Fitting an antibody to a charged surface of YedF

A surface of mixed charges is awkward to bind. Its side chains are already comfortable in water, so a partner must replace the water it displaces with well-placed polar groups while keeping like charges apart. This was the problem posed by a site of loops and helices on YedF, a sulfurtransferase-like selenium metabolism protein from Bacillota. The structures and binding outcomes described here were all computational predictions, and none came from an assay.

The target sequence was: MFNQKNESAVTAWATGLQTVVALGSDTMGAGDDQLGRVLMKSFLYTLTQLHCQPEALVLYNSAVKLAEEGAESVEDLRKLEEQGIRILVCGTCLNYFELTDRLAAGRVSNMYEITETLHAAGSVIRP

The starting antibody Fv, with its heavy and light variable domains, was: VH: EVQLVESGGGLVQPGGSLRLSCAASGFTFSYYVMNWVRQAPGKGLEWVGFIRSKTKGETTEYSTSVKGRFTISRDNSKNTLYLQMNSLRAEDTAVYYCAREGGGRTLKFWGQGTLVTVSS VL: DIQMTQSPSSLSASVGDRVTITCRASSSVKGVHWYQQKPGKAPKLLIYDTSRLQSGVPSRFSGSGSGTDYTLTISSLQPEDFATYYCQQRSDGTNTFGQGTKLEIK

Predicted complex (target, then binder):
Amino acid sequence: MFNQKNESAVTAWATGLQTVVALGSDTMGAGDDQLGRVLMKSFLYTLTQLHCQPEALVLYNSAVKLAEEGAESVEDLRKLEEQGIRILVCGTCLNYFELTDRLAAGRVSNMYEITETLHAAGSVIRP
Amino acid sequence: EVQLVESGGGLVQPGGSLRLSCAASGFTFSYYVMNWVRQAPGKGLEWVGFIRSKTKGETTEYSTSVKGRFTISRDNSKNTLYLQMNSLRAEDTAVYYCAREGGGRTLKFWGQGTLVTVSS
Amino acid sequence: DIQMTQSPSSLSASVGDRVTITCRASSSVKGVHWYQQKPGKAPKLLIYDTSRLQSGVPSRFSGSGSGTDYTLTISSLQPEDFATYYCQQRSDGTNTFGQGTKLEIK
């Protein structure tokens, strides 16, 4: 398990193949919003527990609210950062929601960097 | 489960001082903005002030009704929020709640409150 | 400071009724939160960011509005909904509550 996680990350990086999680909403899936928020919390927690973790998360649109001060997801997002996973948060989106001063996890990014990260990914997970 | 427990309320004379504490558990205390809200008997809710998280420098903001008399502080090693109240007045009589912010600057988690009575 | 004015200040209604409580800001705000408070208890968050239901809140509660005018609606009143309701504005770094609306069940 530990060896598989390390080999996946190293292999993806060495060959330009990497797993990136793209979050475009603060809900996982579409349908029921309350359930979608519960699922997103569970998904982020599960990412902290996986042996084979993504190299990066990119957050845009309402997903930037996941990184806002007070959000339930902040604890898991900060744990992912501590584990070495990059978390890129759309600056335009933060500005739109008036959250620029309230970012509590990840770092402010722009659409160029986010697009480049997605384009260079070997695998993109969009839950 | 998030728990917040206020303490330190009581009877105090006008012009006096009192320090309230709020013991927090069930979350990483230093990550969150913490608020004080009060409610005079039979009246509505009145925001008192907040203190920002550790990463935002633990800066404070106050309502105009208490600014200059009240000081909010926190001890992240003890998971404790404080309200130092000085120059107390009769109109400061209230139940004082501590509350943790959720997303959107909501007051998502509340304690049960502690009563402060300012009376001669 | 932005003033938040709730209407009505109190109302009586029967189980099954549709109830609407309004909150008006003195100037435009980005949204409001709604809280329920029962006697002797701390407030409980019901709705945040104008229309988003807090986890565990029944779907009979809903919120709407923009600018200066916001509403909380209970579509089919239940006995446990007897309480005082507060709106709170979240704008410009200030926190201001409305004066409250007391809902009494007939």

Residues were numbered sequentially along each chain, not by an antibody numbering scheme. Each step made one edit to the incumbent, the best design so far, and was judged against it.

The first step was heavy Y32L, in CDR-H1. Tyr32 lay against the target's Gly70 and Glu75 and hydrogen-bonded to the glutamate. The Y32L variant was predicted to lose a great deal of affinity and was dropped. It had no reliable bound model, but leucine offers neither a flat ring nor a hydroxyl, and either could have mattered.

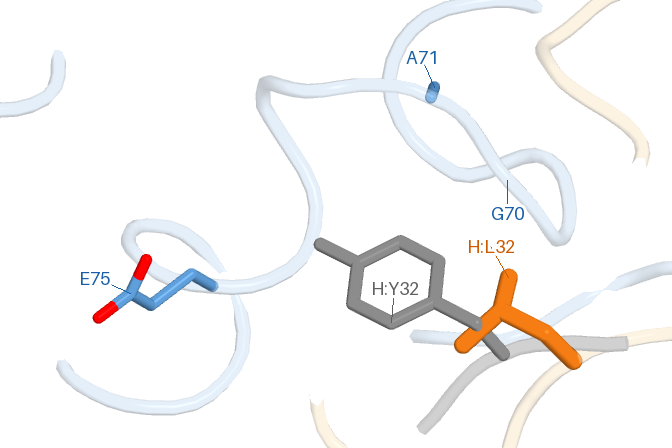
Heavy Y32L beside the target's Gly70, Ala71 and Glu75, with the old side chain gray, the new one orange and target residues blue. Dashes in these pictures mark polar contacts in a single prediction; the description keeps to bonds found in a majority of the models.

Heavy G104Y changed a CDR-H3 glycine whose backbone hydrogen-bonded to the target's Glu68. Predicted binding after G104Y was much weaker, so glycine stayed. The complex could not be modelled with confidence. Glycine permits close approaches and unusual backbone angles, and a tyrosine may have denied the loop both.

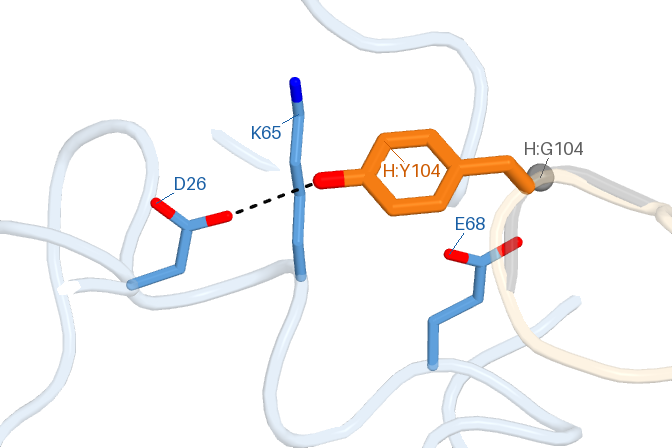
Heavy G104Y with the target's Asp26, Lys65 and Glu68.

Heavy V33D replaced a CDR-H1 valine that rested against the target's Glu69. This variant was computed to bind the target far more loosely and was set aside. No dependable pose emerged, though a carboxylate next to Glu69 would plausibly have brought repulsion where there had been simple packing.

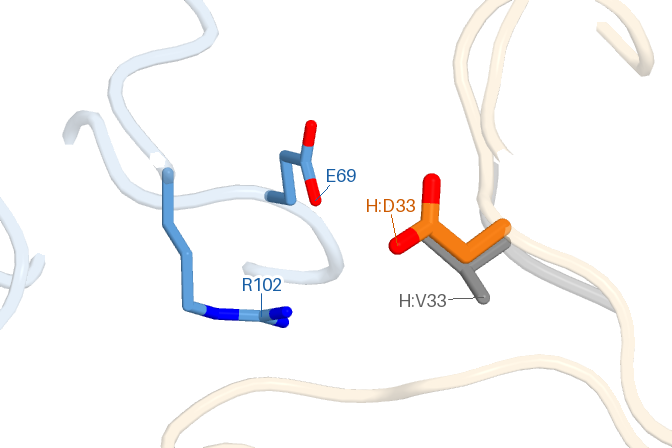
Heavy V33D with the target's Glu69 and Arg102.

Heavy Y31N altered the CDR-H1 tyrosine lying across Glu75 and Arg78 on a target helix. The Y31N variant showed poorer predicted binding and was not kept. Asn31 hydrogen-bonded to Arg78, but the packing disappeared, as did a hydrogen bond from heavy Arg100 to the backbone of the target's Gly70. An exposed polar contact apparently could not make up for covering the helix.

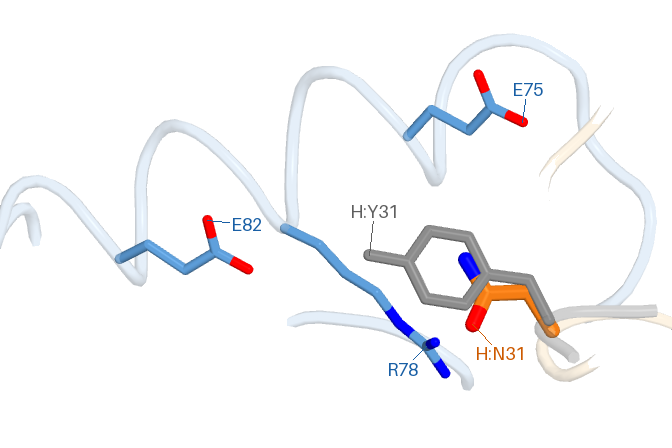
Heavy Y31N with the target's Glu75, Arg78 and Glu82.

Heavy Y31I addressed the same tyrosine and its packing against the target's Glu75 and Arg78. Following Y31I, the modelled complex showed improved binding, and this design became the incumbent. Ile31 touched both residues, and the backbone of light Leu53 gained a hydrogen bond to the target's Arg37. Charged side chains have nonpolar stems, and a compact hydrophobic group may have fitted against these more neatly than the ring did.

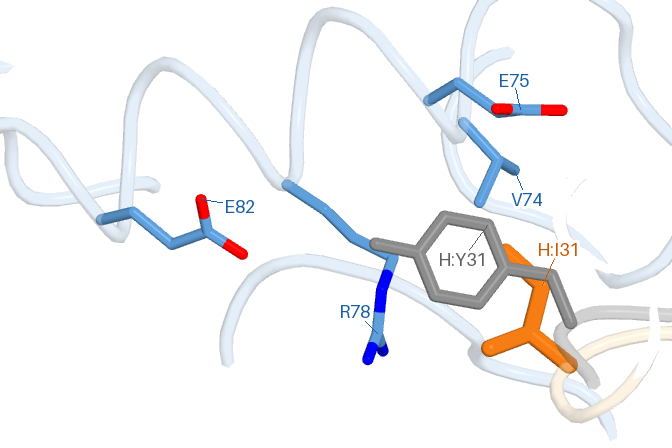
Heavy Y31I with the target's Val74, Glu75, Arg78 and Glu82.

Heavy K108A shortened a CDR-H3 lysine that formed a salt bridge with the target's Glu72. With K108A installed, the antibody was predicted to be a superior binder, and it took over as incumbent. Ala108 had no lasting contact with the target, and the hydrogen bond from light Leu53 to the target's Arg37 vanished. The contacts did not explain this gain. Exposed salt bridges can be worth little, since they cost both hydration and side-chain freedom.

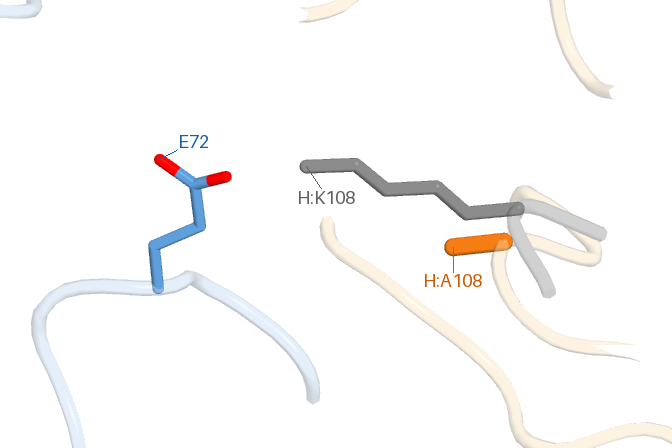
Heavy K108A with the target's Glu72.

Heavy G102D changed a CDR-H3 glycine that only grazed the target's Glu69, Gly70, Ala71 and Arg102. The G102D variant lost much of its predicted affinity and was discarded. Without a trustworthy pose, the cause was uncertain: aspartate could have crowded the target loop, repelled Glu69 or distorted CDR-H3.

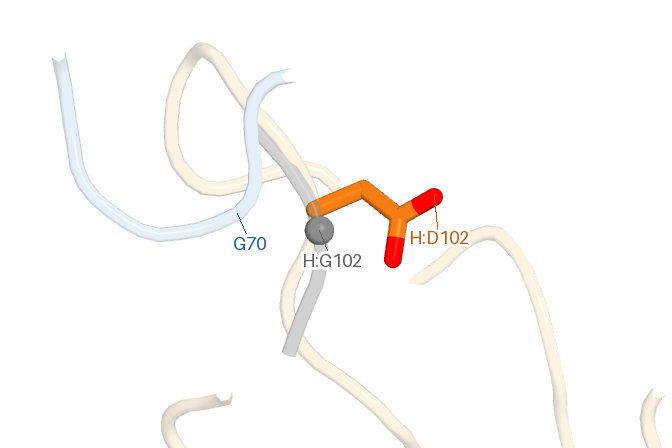
Heavy G102D with the target's Gly70.

Heavy T28R replaced a CDR-H1 threonine that hydrogen-bonded to the target's Glu75 through both backbone and side chain. Binding after T28R was expected to be weaker, so threonine remained. Arg28 leaned on Glu75 and formed a salt bridge with the target's Glu82, but it lacked the hydrogen bonds and came close to the positive Arg78. Light Leu53 also lost contact with the target's Gln34. The short, well-placed donor seemed worth more than the new ion pair.

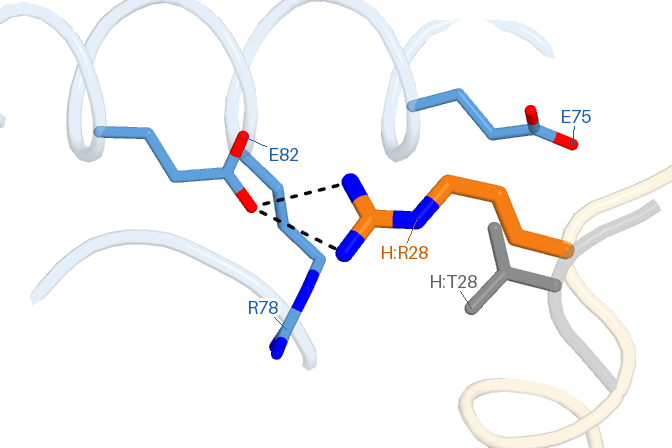
Heavy T28R with the target's Glu75, Arg78 and Glu82.

Heavy G102S returned to the glycine that skimmed the target's Glu69, Gly70, Ala71 and Arg102. The model had this variant binding far more loosely, and the incumbent stood. Again no convincing pose was found. Serine is small and neutral, so charge alone could not account for both results here. The position probably needed glycine's tiny size or its backbone freedom.

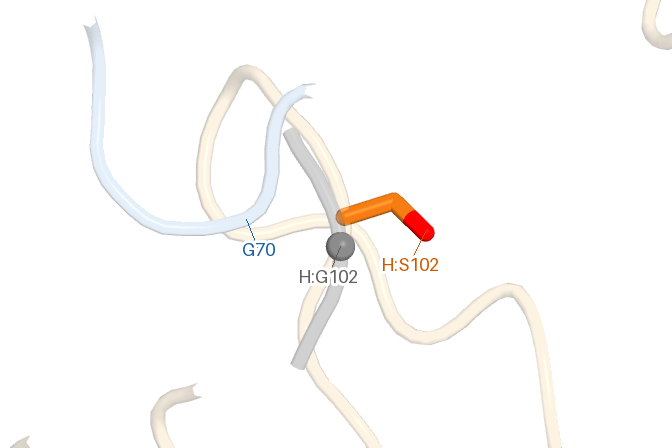
Heavy G102S with the target's Gly70.

Heavy I31L exchanged isoleucine, which in the incumbent's model touched the target's Arg78, for its isomer. The I31L variant showed poorer computed binding and went no further. Leu31 still met Arg78, and heavy Arg100 regained its hydrogen bond to the target's Gly70 backbone. However, heavy Tyr32 no longer packed against the target's Glu75, nor light Leu53 against Gln34. Taken with tyrosine and asparagine, this suggested that shape mattered as well as hydrophobicity, with branching near the backbone fitting best.

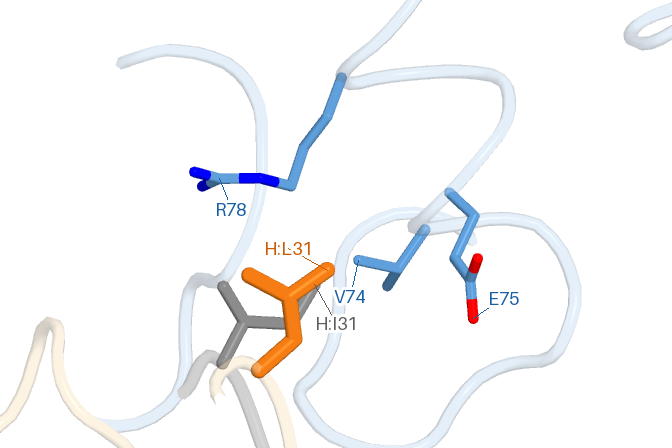
Heavy I31L with the target's Val74, Glu75 and Arg78.

Heavy K56R changed a CDR-H2 lysine that ran alongside the target's Glu69 and hydrogen-bonded to the backbone of its Leu103. Following K56R, the complex showed severely impaired binding in the prediction, and lysine was retained. Arg56 formed a salt bridge with Glu69, lay against the target's Asp101 and bonded to that residue's backbone instead of Leu103's. It also approached the target's Arg102. The broad guanidinium group probably fitted less well and brought like charges together.

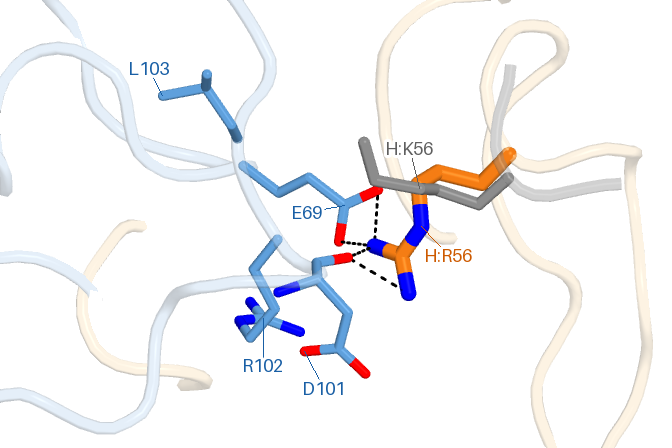
Heavy K56R with the target's Glu69, Asp101, Arg102 and Leu103.

Heavy G104K revisited the glycine whose backbone bonded to the target's Glu68. With G104K installed, the antibody was predicted to be a far inferior binder, and the edit was rejected. The bound arrangement could not be established. Lysine might have paired with Glu68, yet it fared badly just as tyrosine had, pointing to a limit on bulk or backbone shape.

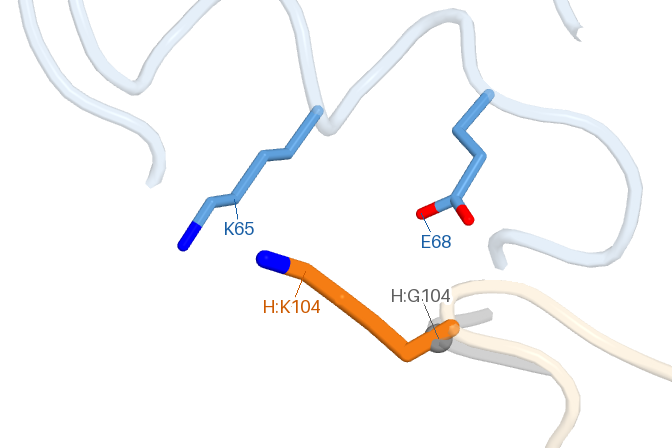
Heavy G104K, laid onto the earlier design's pose, with the target's Lys65 and Glu68.

Heavy T55D altered a CDR-H2 threonine that had no consistent contact with the target. The T55D variant gained predicted affinity and became the incumbent. Asp55 formed a salt bridge with the target's Arg78. The likely advantage was that an unused position acquired an oppositely charged partner without giving up an interaction of its own.

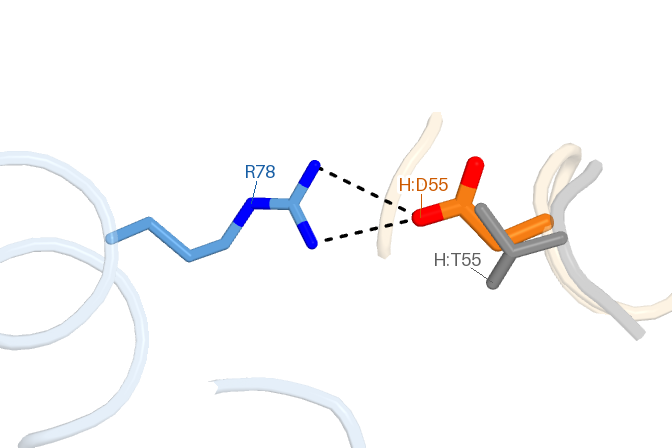
Heavy T55D with the target's Arg78.

Light N95T changed a CDR-L3 asparagine that likewise made no regular contact with the target. Predicted binding after N95T was about the same, and the incumbent was left unchanged. Thr95 also stayed clear of the target, which probably explained why the exchange mattered so little.

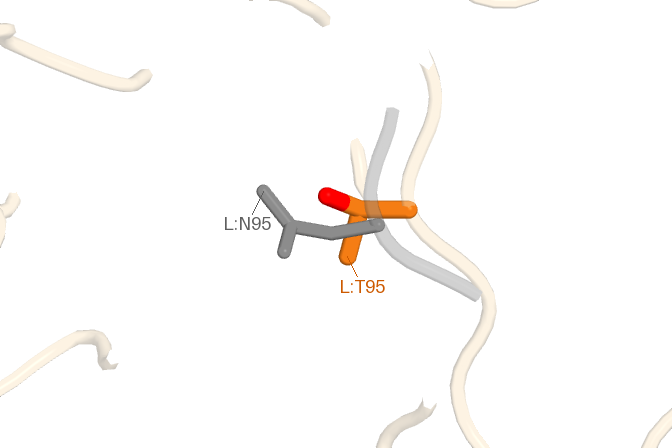
Light N95T, with no target residue near enough to draw.

Heavy S53D replaced a CDR-H2 serine that had hydrogen-bonded to the target's Glu69 in the starting design but only brushed it in the incumbent. This variant was computed to bind much more loosely and was not adopted. Asp53 placed its negative charge close to Glu69. Heavy Arg52 and Lys56 gained salt bridges to that glutamate, and Arg52 bonded to the backbone of the target's Asp101, but these apparently could not offset the repulsion.

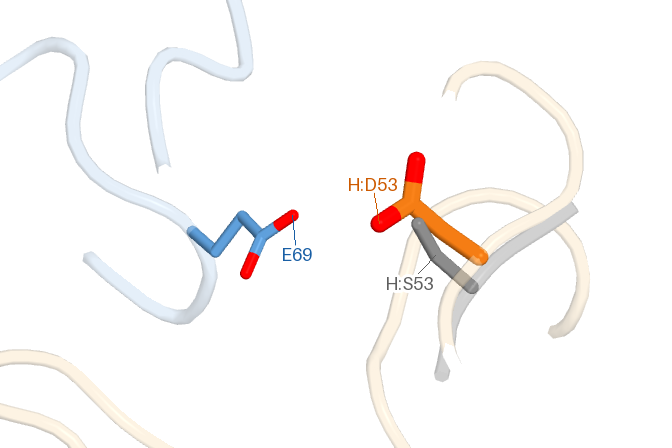
Heavy S53D with the target's Glu69.

Heavy K56H changed the lysine that now lay against the target's Glu69 and Arg102 while bonding to the Leu103 backbone. The K56H variant showed poorer predicted binding, so lysine stayed. His56 kept those contacts, added packing against Leu103, and hydrogen-bonded to Glu69 and the target's Asp101 backbone. The contacts alone did not explain the loss. Histidine is usually neutral and arginine is broad, so lysine's slender, flexible cation may have suited this spot better than either.

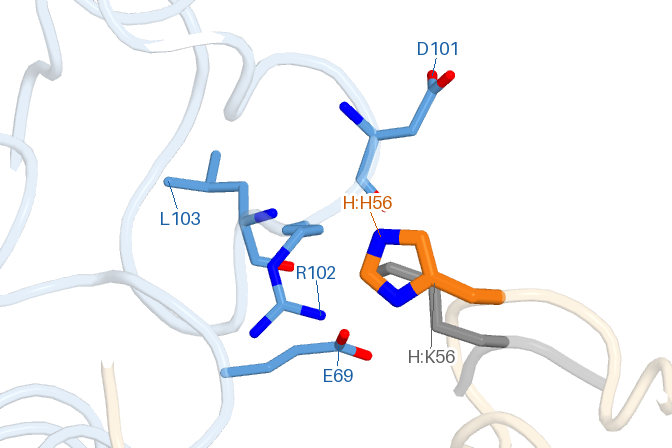
Heavy K56H with the target's Glu69, Asp101, Arg102 and Leu103.

The best design overall carried heavy Y31I, T55D and K108A. It was predicted to bind far better than the starting antibody, with a confidently modelled interface.

Its sequence was: VH: EVQLVESGGGLVQPGGSLRLSCAASGFTFSIYVMNWVRQAPGKGLEWVGFIRSKDKGETTEYSTSVKGRFTISRDNSKNTLYLQMNSLRAEDTAVYYCAREGGGRTLAFWGQGTLVTVSS VL: DIQMTQSPSSLSASVGDRVTITCRASSSVKGVHWYQQKPGKAPKLLIYDTSRLQSGVPSRFSGSGSGTDYTLTISSLQPEDFATYYCQQRSDGTNTFGQGTKLEIK

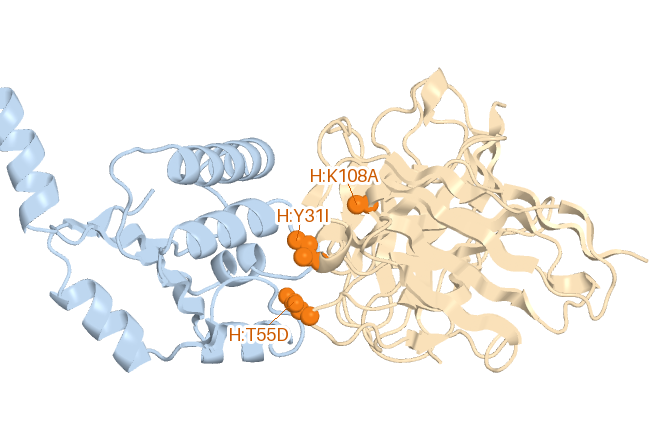
The whole final complex, with the target pale blue, the binder pale orange and the side chains that differ from the start as orange spheres.

The predictions favored a binder whose heavy chain gripped both the target's Glu75–Arg78 helix and the loop from Glu68 to Gly70. At the helix, they favored heavy Thr28 and Tyr32 hydrogen-bonding to Glu75, a compact, beta-branched hydrophobe at heavy 31, and an aspartate at heavy 55 to meet Arg78. At the loop, they favored glycine at heavy 102 and 104, in a stretch where the backbones of Gly103 and Gly104 bonded to the target's Gly70 and Glu68. Heavy 56 did best as lysine, reaching the target's Leu103 backbone, and heavy 108 did better as alanine than as lysine. Light Lys30 and Arg52 formed salt bridges with the target's Glu98 and Asp26, although their worth was not tested.

The predictions disfavored acids at heavy 33 and 53 near the target's Glu69, side chains on the CDR-H3 glycines that were tried, and arginines at heavy 28 and 56 that approached the target's own. A new salt bridge looked most useful where it cost no existing contact and brought no like charges together.